# Designing a minibinder for UPF0305 protein MOIL_00046

Our target is UPF0305 protein MOIL_00046, from Candidatus Methanollivieraceae.

Target sequence, possibly a single domain: MELATTLKKIANEINLSDFIKLRAYLEKEGRYLPECYKKPFLASSMDHFYRCWKKARDIDFEELKELSCGMEWKDLSSFLEKMDMEESIKNILSLTALYTTLVEKTPIHPLNIPLPGGEKIYERDGIYICPIKKKHEEDKNALCRFCVASPENSRKFPEKAY

Starting binder: NNKEVLRYLRKDRRAQVRSYFRTKRALRRARRKGKASERAKRQMVEHMKYTLNYVRALDDMIRELQ

In silico complex, binder last:
Amino acid sequence: MELATTLKKIANEINLSDFIKLRAYLEKEGRYLPECYKKPFLASSMDHFYRCWKKARDIDFEELKELSCGMEWKDLSSFLEKMDMEESIKNILSLTALYTTLVEKTPIHPLNIPLPGGEKIYERDGIYICPIKKKHEEDKNALCRFCVASPENSRKFPEKAY
Amino acid sequence: NNKEVLRYLRKDRRAQVRSYFRTKRALRRARRKGKASERAKRQMVEHMKYTLNYVRALDDMIRELQ
Repeated sequence: MELATTLKKIANEINLSDFIKLRAYLEKEGRYLPECYKKPFLASSMDHFYRCWKKARDIDFEELKELSCGMEWKDLSSFLEKMDMEESIKNILSLTALYTTLVEKTPIHPLNIPLPGGEKIYERDGIYICPIKKKHEEDKNALCRFCVASPENSRKFPEKAY
Repeated sequence: NNKEVLRYLRKDRRAQVRSYFRTKRALRRARRKGKASERAKRQMVEHMKYTLNYVRALDDMIRELQ
């Protein structure tokens, strides 16, 4: 009863009215952003979560079954089950985290948008970089420790960079 | 229930379209005056892009409910 079954089950539980609730949640999450970032954050995040749901619904079940599942999906799944939030929001965030991290191998959050704090996740030379990941690696309530993006400092080459 | 969800999505779509054109006008003004930083102009371009993508997502959602 692996990743494929879990992804499809969550995807089937989500409906479009859940995205109305997600929009309200994201407005709250972005409330402290500078005004110029609030609308881009909301639009980018809504598009990203909807696209992940659509991709998860559309991907072939047999294709999903062929993906290897390591210990990391169990840890991520356990974390997601423990999140204390409204069930509709939890389902969308859980689906997105599982799909991006384990299937697509892309960051949990959308690229090139301002996140709370003003930083952006970006790609450089085939590597995803999240400047805020280091700040959240020790936070047990943050998804960042499961995200495929590297923290900026993980490429420490002090002797080689010179 | 679909009717209420459709009403909400259509309202949000109209708001996103207004935001797109408001930003487009602001960007044109910023380019004309030449005082805005390159960062600010890039942010306006990115805003327009994200808004347009969300409008497309909203269209897909609306189509699913019709």

Every structure and outcome here is a model prediction, and experiments might tell a different story.

## Contacts along both binder helices

We begin with aspartate in place of Arg22, lysine in place of Tyr54 and tryptophan in place of Met61. This mutant ranks far worse than the starting binder, with no reliable docking position. Arg22 sat near the like-charged target Lys39, so an acid there looks reasonable. But Tyr54 lay against the target's Ala43 and Met46, and Met61 against its Leu16 and Tyr50. Charge or extra bulk may suit those greasy surfaces poorly, though we cannot separate the substitutions.

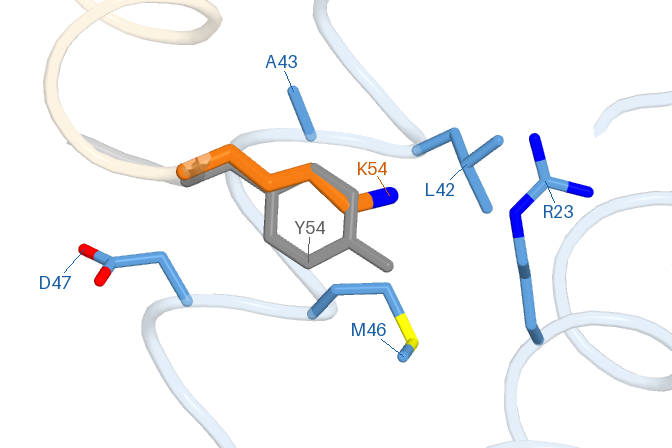
Lysine in place of binder Tyr54, overlaid on the earlier pose, with the old side chain gray, the new one orange, and target residues including Ala43 and Met46 blue. The close-ups each come from a single predicted structure, whose polar contacts are dashed; a bond that most other predictions lack is treated as absent in the text.

With histidine in place of Gln43, the mutant outperforms the starting binder in silico and becomes the best design so far. On the second helix, glutamine touched and hydrogen-bonded to target Tyr37. Histidine rests against the target's Tyr37 and Pro40 and hydrogen-bonds to its Cys36 backbone. A flat, polar ring may fit this corner better, even though binder Glu46 loses its salt bridge to target Lys120.

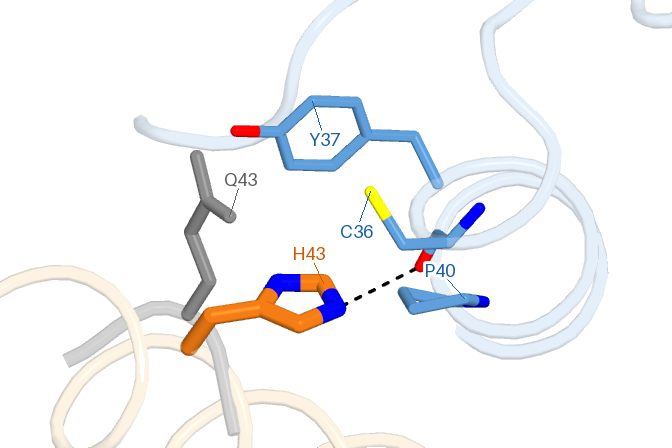
Histidine in place of binder Gln43, with target Cys36, Tyr37 and Pro40.

Now take tryptophan in place of both Gln16 and Ala57, with tyrosine in place of Leu65. The mutant ranks far worse, and its placement is uncertain. Gln16 only grazed the target's Arg23 and Ala43, while Ala57 met target Tyr50 and Leu65 met target Leu16. Crowding is plausible, especially where tryptophan replaces little alanine, but any of these larger rings could be responsible.

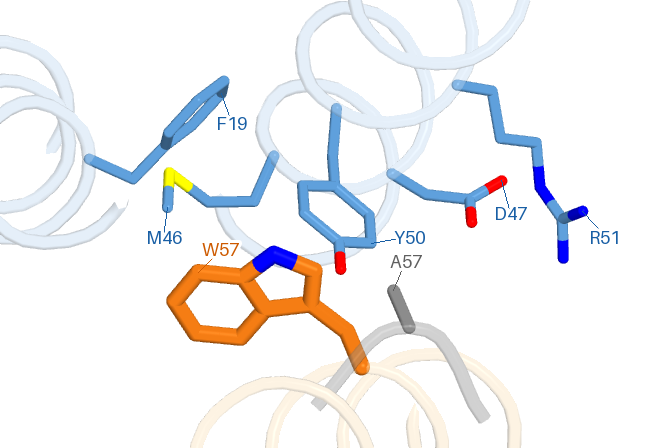
Tryptophan in place of binder Ala57, with target residues including Asp47, Tyr50 and Arg51.

## The first helix, around target Ile20 and Arg23

Valine in place of Asp12 underperforms the best design so far by a wide margin in silico. Aspartate formed a salt bridge with target Arg23; valine still touches the arginine but cannot pair with its charge. Binder Tyr8 loses contact with Arg23 too. Elsewhere, binder Glu46 regains target Lys120 and binder Tyr50 gains a hydrogen bond to the target's Asn112 backbone, without rescuing the mutant. We can infer that the negative charge matters.

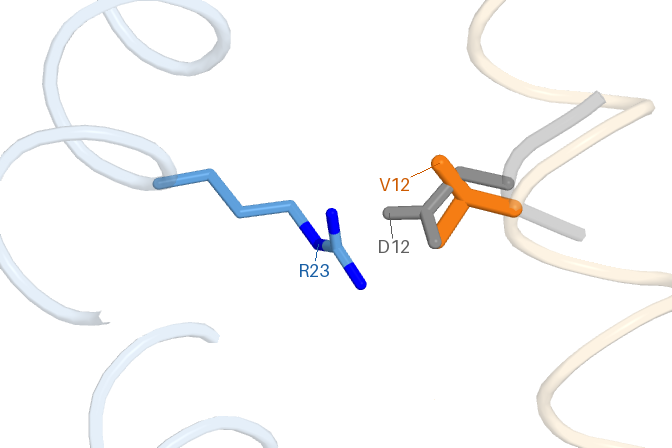
Valine in place of binder Asp12, with target Arg23.

One turn away, valine in place of Tyr8 leaves the ranking about level. Tyrosine spanned the target's Ile20 and Arg23, whereas the shorter valine reaches only Ile20. So the ring's contact with arginine seems dispensable, which points further toward charge as the problem in the previous mutant. We keep tyrosine.

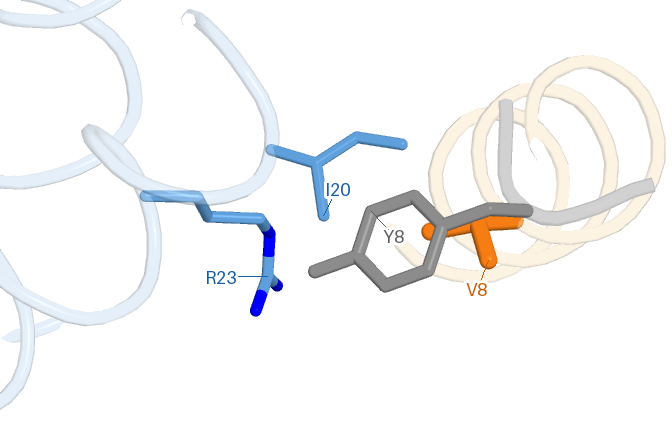
Valine in place of binder Tyr8, with target Ile20 and Arg23.

Next come tyrosine in place of Leu9, glutamate in place of Ser19 and serine in place of Arg63. This mutant ranks better, and we carry all three forward in the best design so far. Leu9 had no consistent partner, but Tyr9 lies against the target's Leu16 and Ile20 and hydrogen-bonds to their backbone. Ser19 merely brushed target Lys39, while Glu19 leans on it and forms a salt bridge. Binder Met61 also picks up target Phe19, and position 63 has no lasting contact either way. The added packing and charge pairing probably help, but no substitution earns the credit alone.

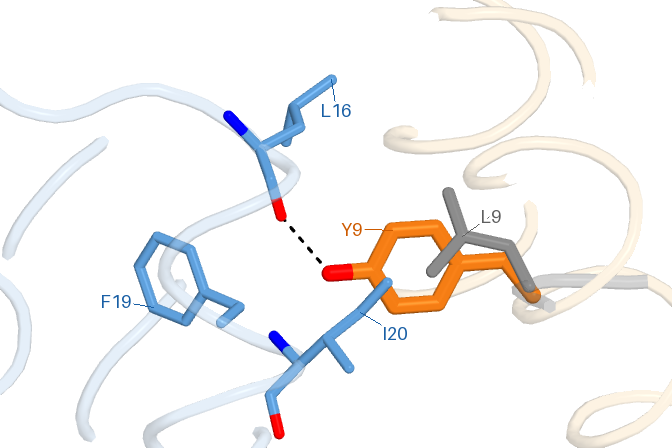
Tyrosine in place of binder Leu9, with target Leu16, Phe19 and Ile20.

When we put phenylalanine in place of Tyr8, the mutant ranks much the same. The ring still covers the target's Ile20 and Arg23, so the hydroxyl appears to add little. Together with valine, this suggests that a nonpolar contact with Ile20 is enough. Tyr8 stays.

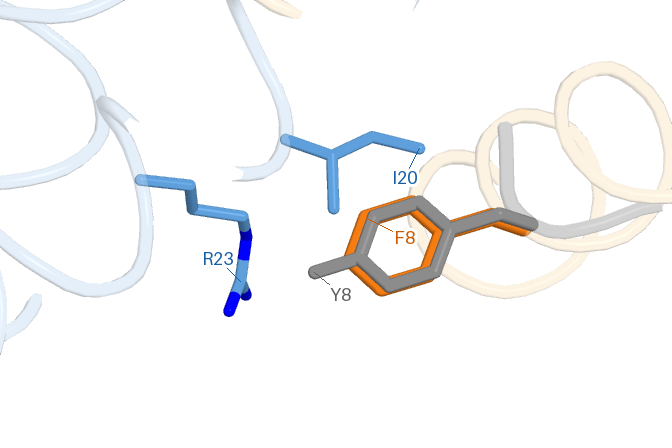
Phenylalanine in place of binder Tyr8, with target Ile20 and Arg23.

## The second helix and its edges

Glutamate in place of Asn53, glutamine in place of Tyr54 and glycine in place of Asp60 give a mutant that ranks far worse. Position 53 trades a glancing contact with target Asp47 for one with target Ser44. Gln54 keeps target Ala43 but loses Met46. Gly60 gives up the salt bridge to target Lys54 and hardly reaches target Tyr50; glycine also tends to destabilize helices.

The changes spread. Binder Tyr8 and Asp12 stop packing against target Arg23, and binder Tyr9 loses its hydrogen bond to target Ile20. New contacts from binder Gln16, His43 and His47 around the target's Cys36 and Lys39 do not compensate. Stripping the second helix may unsettle the whole interface, though no single cause is isolated.

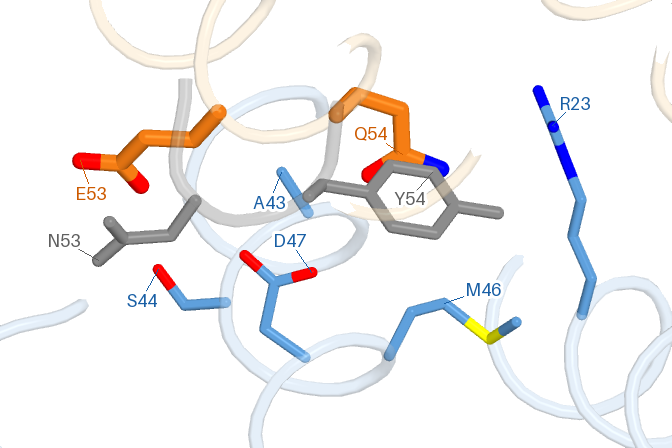
Glutamine in place of binder Tyr54 and glutamate in place of Asn53, with target residues including Ala43, Ser44, Met46 and Asp47.

The ranking hardly moves with glutamine in place of Arg42. Neither side chain keeps a contact with the target, so removing this positive charge presumably costs the interface little. The best design so far is unchanged.

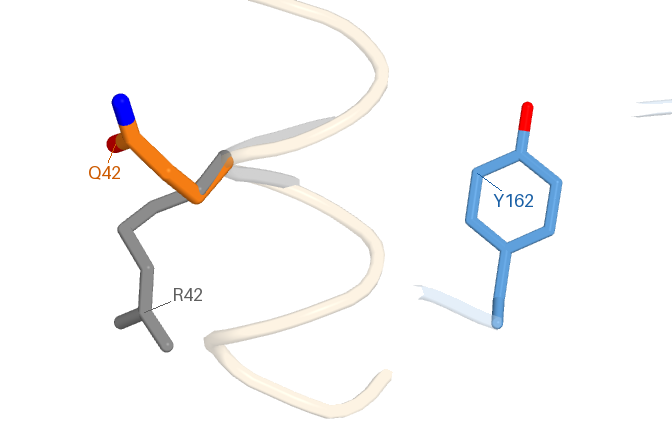
Glutamine in place of binder Arg42, with target Tyr162.

Serine in place of Ala57 also comes out about even. It keeps alanine's contact with target Tyr50 and adds hydrogen bonds to the target's Asp47 and Arg51. Binder Tyr50 gains contact with target Asn112 and binder Tyr54 with target Asp47, while binder Met61 loses target Phe19. New hydrogen bonds need not pay, perhaps because they replace bonds to water. Alanine remains.

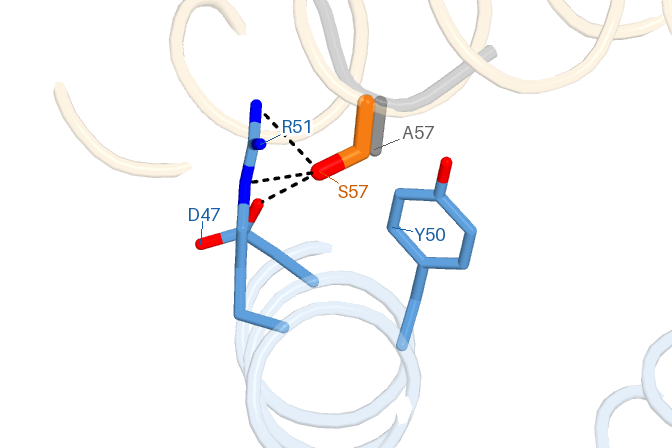
Serine in place of binder Ala57, with target Asp47, Tyr50 and Arg51.

With aspartate in place of Glu46, the mutant matches the best design so far in silico, and we leave it aside. Glutamate by now only skims the target's Asn112 and Lys120, and the shorter acid has no regular partner. There was apparently little to lose.

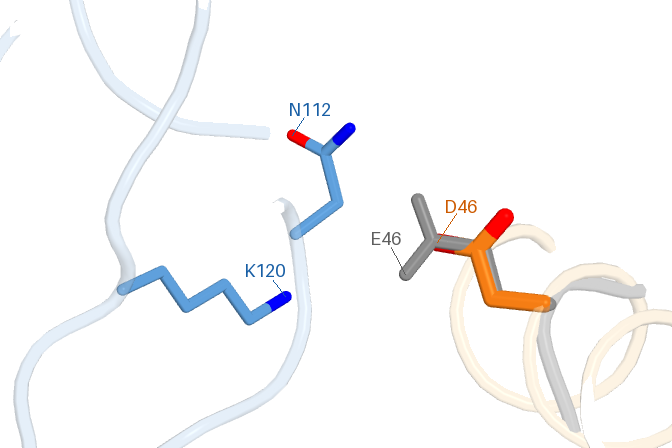
Aspartate in place of binder Glu46, with target Asn112 and Lys120.

## Target Leu16 and the charged side chains

Consider leucine in place of Gln16, tyrosine in place of Met61 and lysine in place of Leu65. This mutant underperforms heavily in silico, with no trustworthy binding arrangement. Gln16 was peripheral, but Met61 nestled among the target's Leu16, Phe19 and Tyr50, and Leu65 also covered target Leu16. A rigid ring and a charge may both suit this hydrophobic patch badly. Tryptophan at 61 accompanied a similar drop, although neither ring is tested alone.

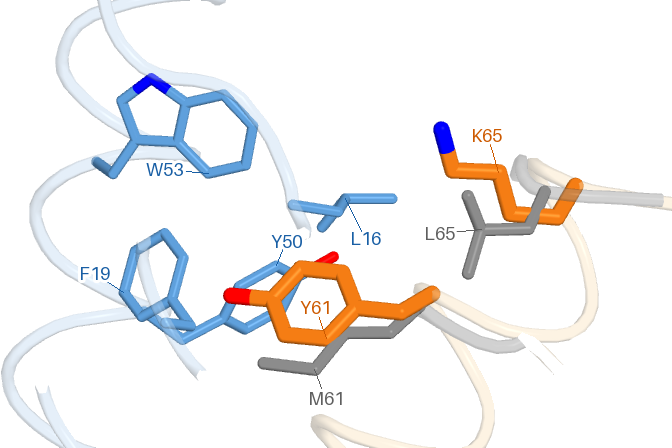
Tyrosine in place of binder Met61 and lysine in place of Leu65, overlaid on the earlier pose with target Leu16, Phe19, Tyr50 and Trp53.

Combining tryptophan in place of Asp12, methionine in place of His43 and lysine in place of Asn53 gives a far worse ranking. The mutant cannot be placed with confidence, so we reason from the old contacts. It gives up the acid paired with target Arg23 and the ring beside target Tyr37 and Pro40, while Asn53 had little contact to lose. Given the valine result at 12, the missing acid is a likely contributor.

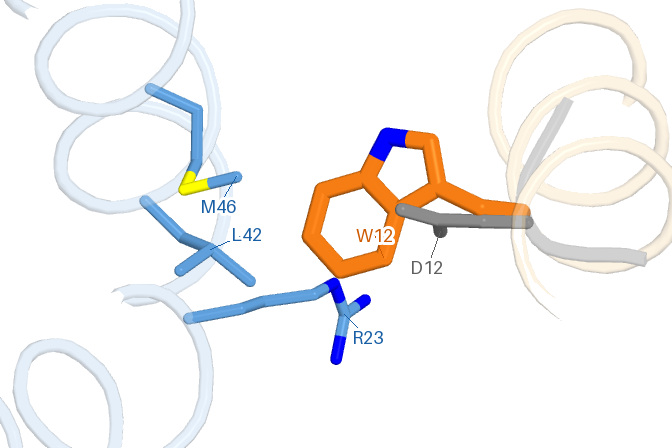
Tryptophan in place of binder Asp12, overlaid on the earlier pose with target Arg23, Leu42 and Met46.

Glutamate in place of Asp12 ranks on a par with the best design so far. The longer acid preserves both the packing and the salt bridge with target Arg23, and binder Arg22 no longer sits close to target Lys39. Across the substitutions at 12, charge seems to matter more than exact length. We retain aspartate.

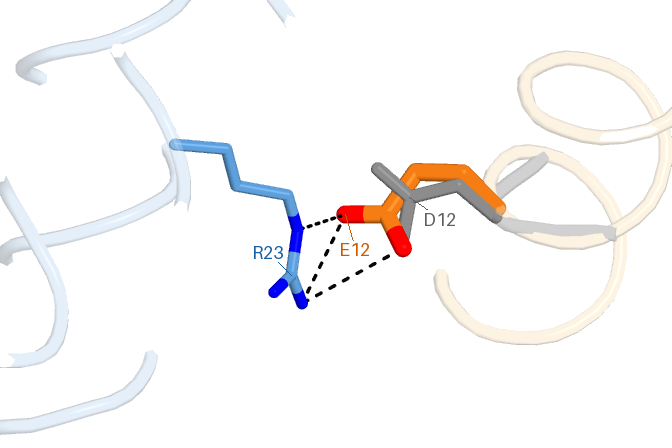
Glutamate in place of binder Asp12, with target Arg23.

Now we have valine in place of Arg42, alanine in place of His43 and arginine in place of Asn53. The mutant ranks about the same and is not adopted. Position 42 stays out of contact. Ala43 loses histidine's hold on the target's Cys36 and Pro40 and only brushes Tyr37. Arg53, however, forms a salt bridge with target Asp47 and a backbone hydrogen bond with target Arg51, whose like charge is close by. Gains may offset losses, or histidine may matter less in this setting.

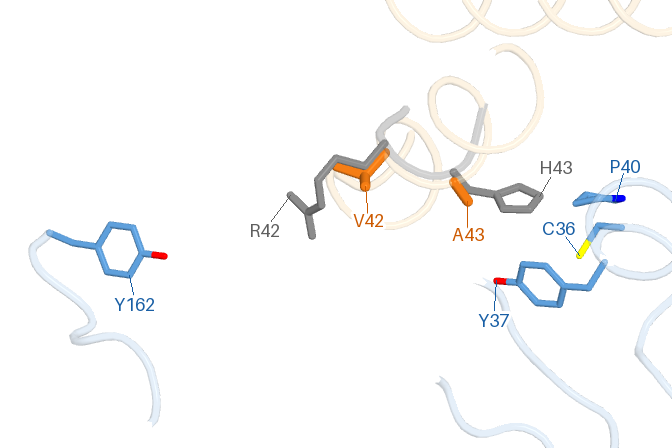
Alanine in place of binder His43 and valine in place of Arg42, with target Cys36, Tyr37, Pro40 and Tyr162.

## Packing near the helix ends and the target loop

Threonine in place of Val5 makes no appreciable difference to the ranking. Similar in shape, both residues rest against the target's Ser17 and Ile20, so this spot on the first helix seems to tolerate a hydroxyl. Valine stays.

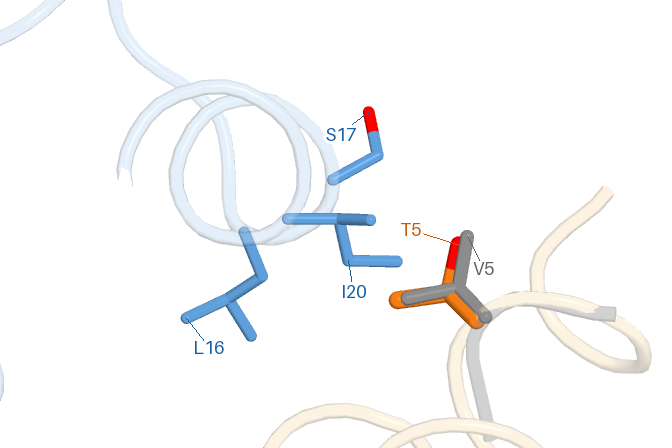
Threonine in place of binder Val5, with target Leu16, Ser17 and Ile20.

Leucine in place of Val5 likewise ranks level. The larger side chain meets the same target Ser17 and Ile20 and finds no new partner. Extra hydrophobic bulk apparently buys nothing here, and again we keep valine.

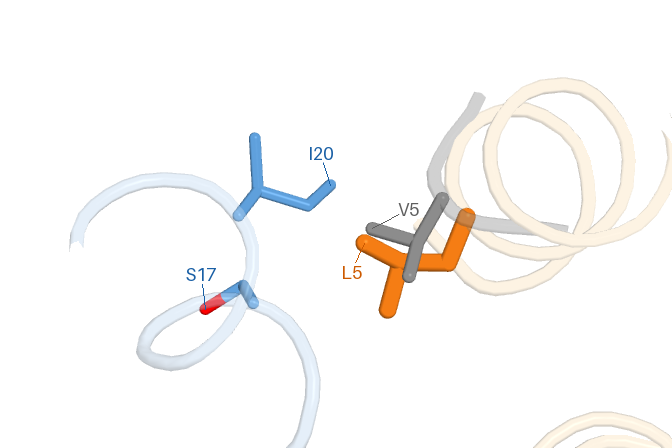
Leucine in place of binder Val5, with target Ser17 and Ile20.

With leucine in place of Glu19, phenylalanine in place of Tyr50 and methionine in place of Leu65, the mutant performs about equally in silico and is not carried forward. Leu19 touches target Lys39 without the salt bridge. Phe50 loses the hydrogen bond to the target's Leu111 backbone, but keeps target Ser44 and Ile113 and adds Asn112. Met65 still covers target Leu16. Binder His43 loses its contacts, while binder His47 gains the target's Tyr37 and Tyr162. Nonpolar packing may be making up for the lost polar interactions.

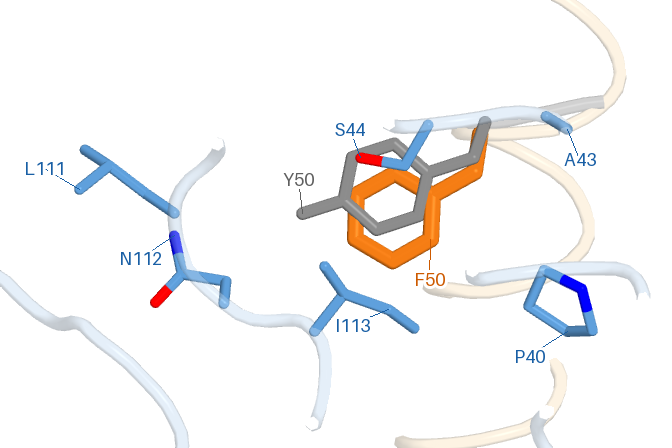
Phenylalanine in place of binder Tyr50, with target residues including Ser44, Leu111, Asn112 and Ile113.

## What this target asks of a binder

The best design overall carries tyrosine in place of Leu9, glutamate in place of Ser19, histidine in place of Gln43 and serine in place of Arg63. It ranks better than the start, and its interface is predicted with confidence.

Final binder: NNKEVLRYYRKDRRAQVREYFRTKRALRRARRKGKASERAKRHMVEHMKYTLNYVRALDDMISELQ

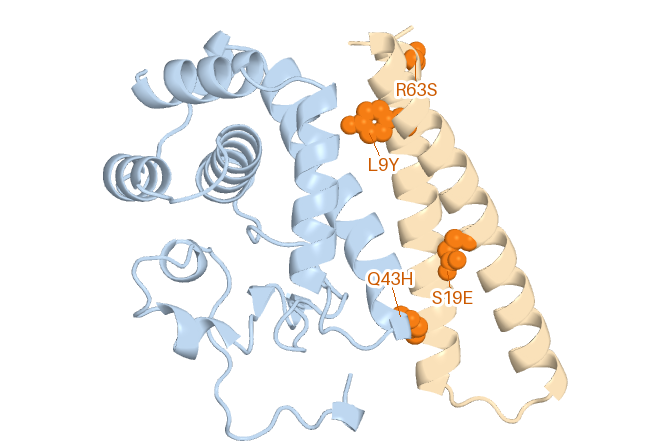
The final complex, with the target pale blue, the binder pale orange and side chains that differ from the start as orange spheres.

On the binder's first helix, the predictions favor an acid at 12, either aspartate or glutamate, facing target Arg23. They favor Tyr9 against the target's Leu16 and Ile20 together with Glu19 beside its Lys39, though that salt bridge appears replaceable. Positions 5 and 8 accept several side chains that reach target Ile20.

On the second helix, they favor histidine over glutamine at 43, although its contacts are not indispensable, and retain an aromatic ring at 50 against target Ile113. They support keeping Tyr54 on the target's Ala43 and Met46, a small residue at 57, and flexible hydrophobic side chains at 61 and 65 around target Leu16. Binder Asp60 and Glu64 pair with the target's Lys54 and Arg57, though neither is tested alone. Binder positions 42, 46 and 63 contribute little contact.

The clearest thing to avoid is losing the acid at 12. With less certainty, because these substitutions come in groups, the predictions also disfavor large rings at 57, 61 and 65, lysine at 65, lysine or glutamine at 54, and glycine at 60.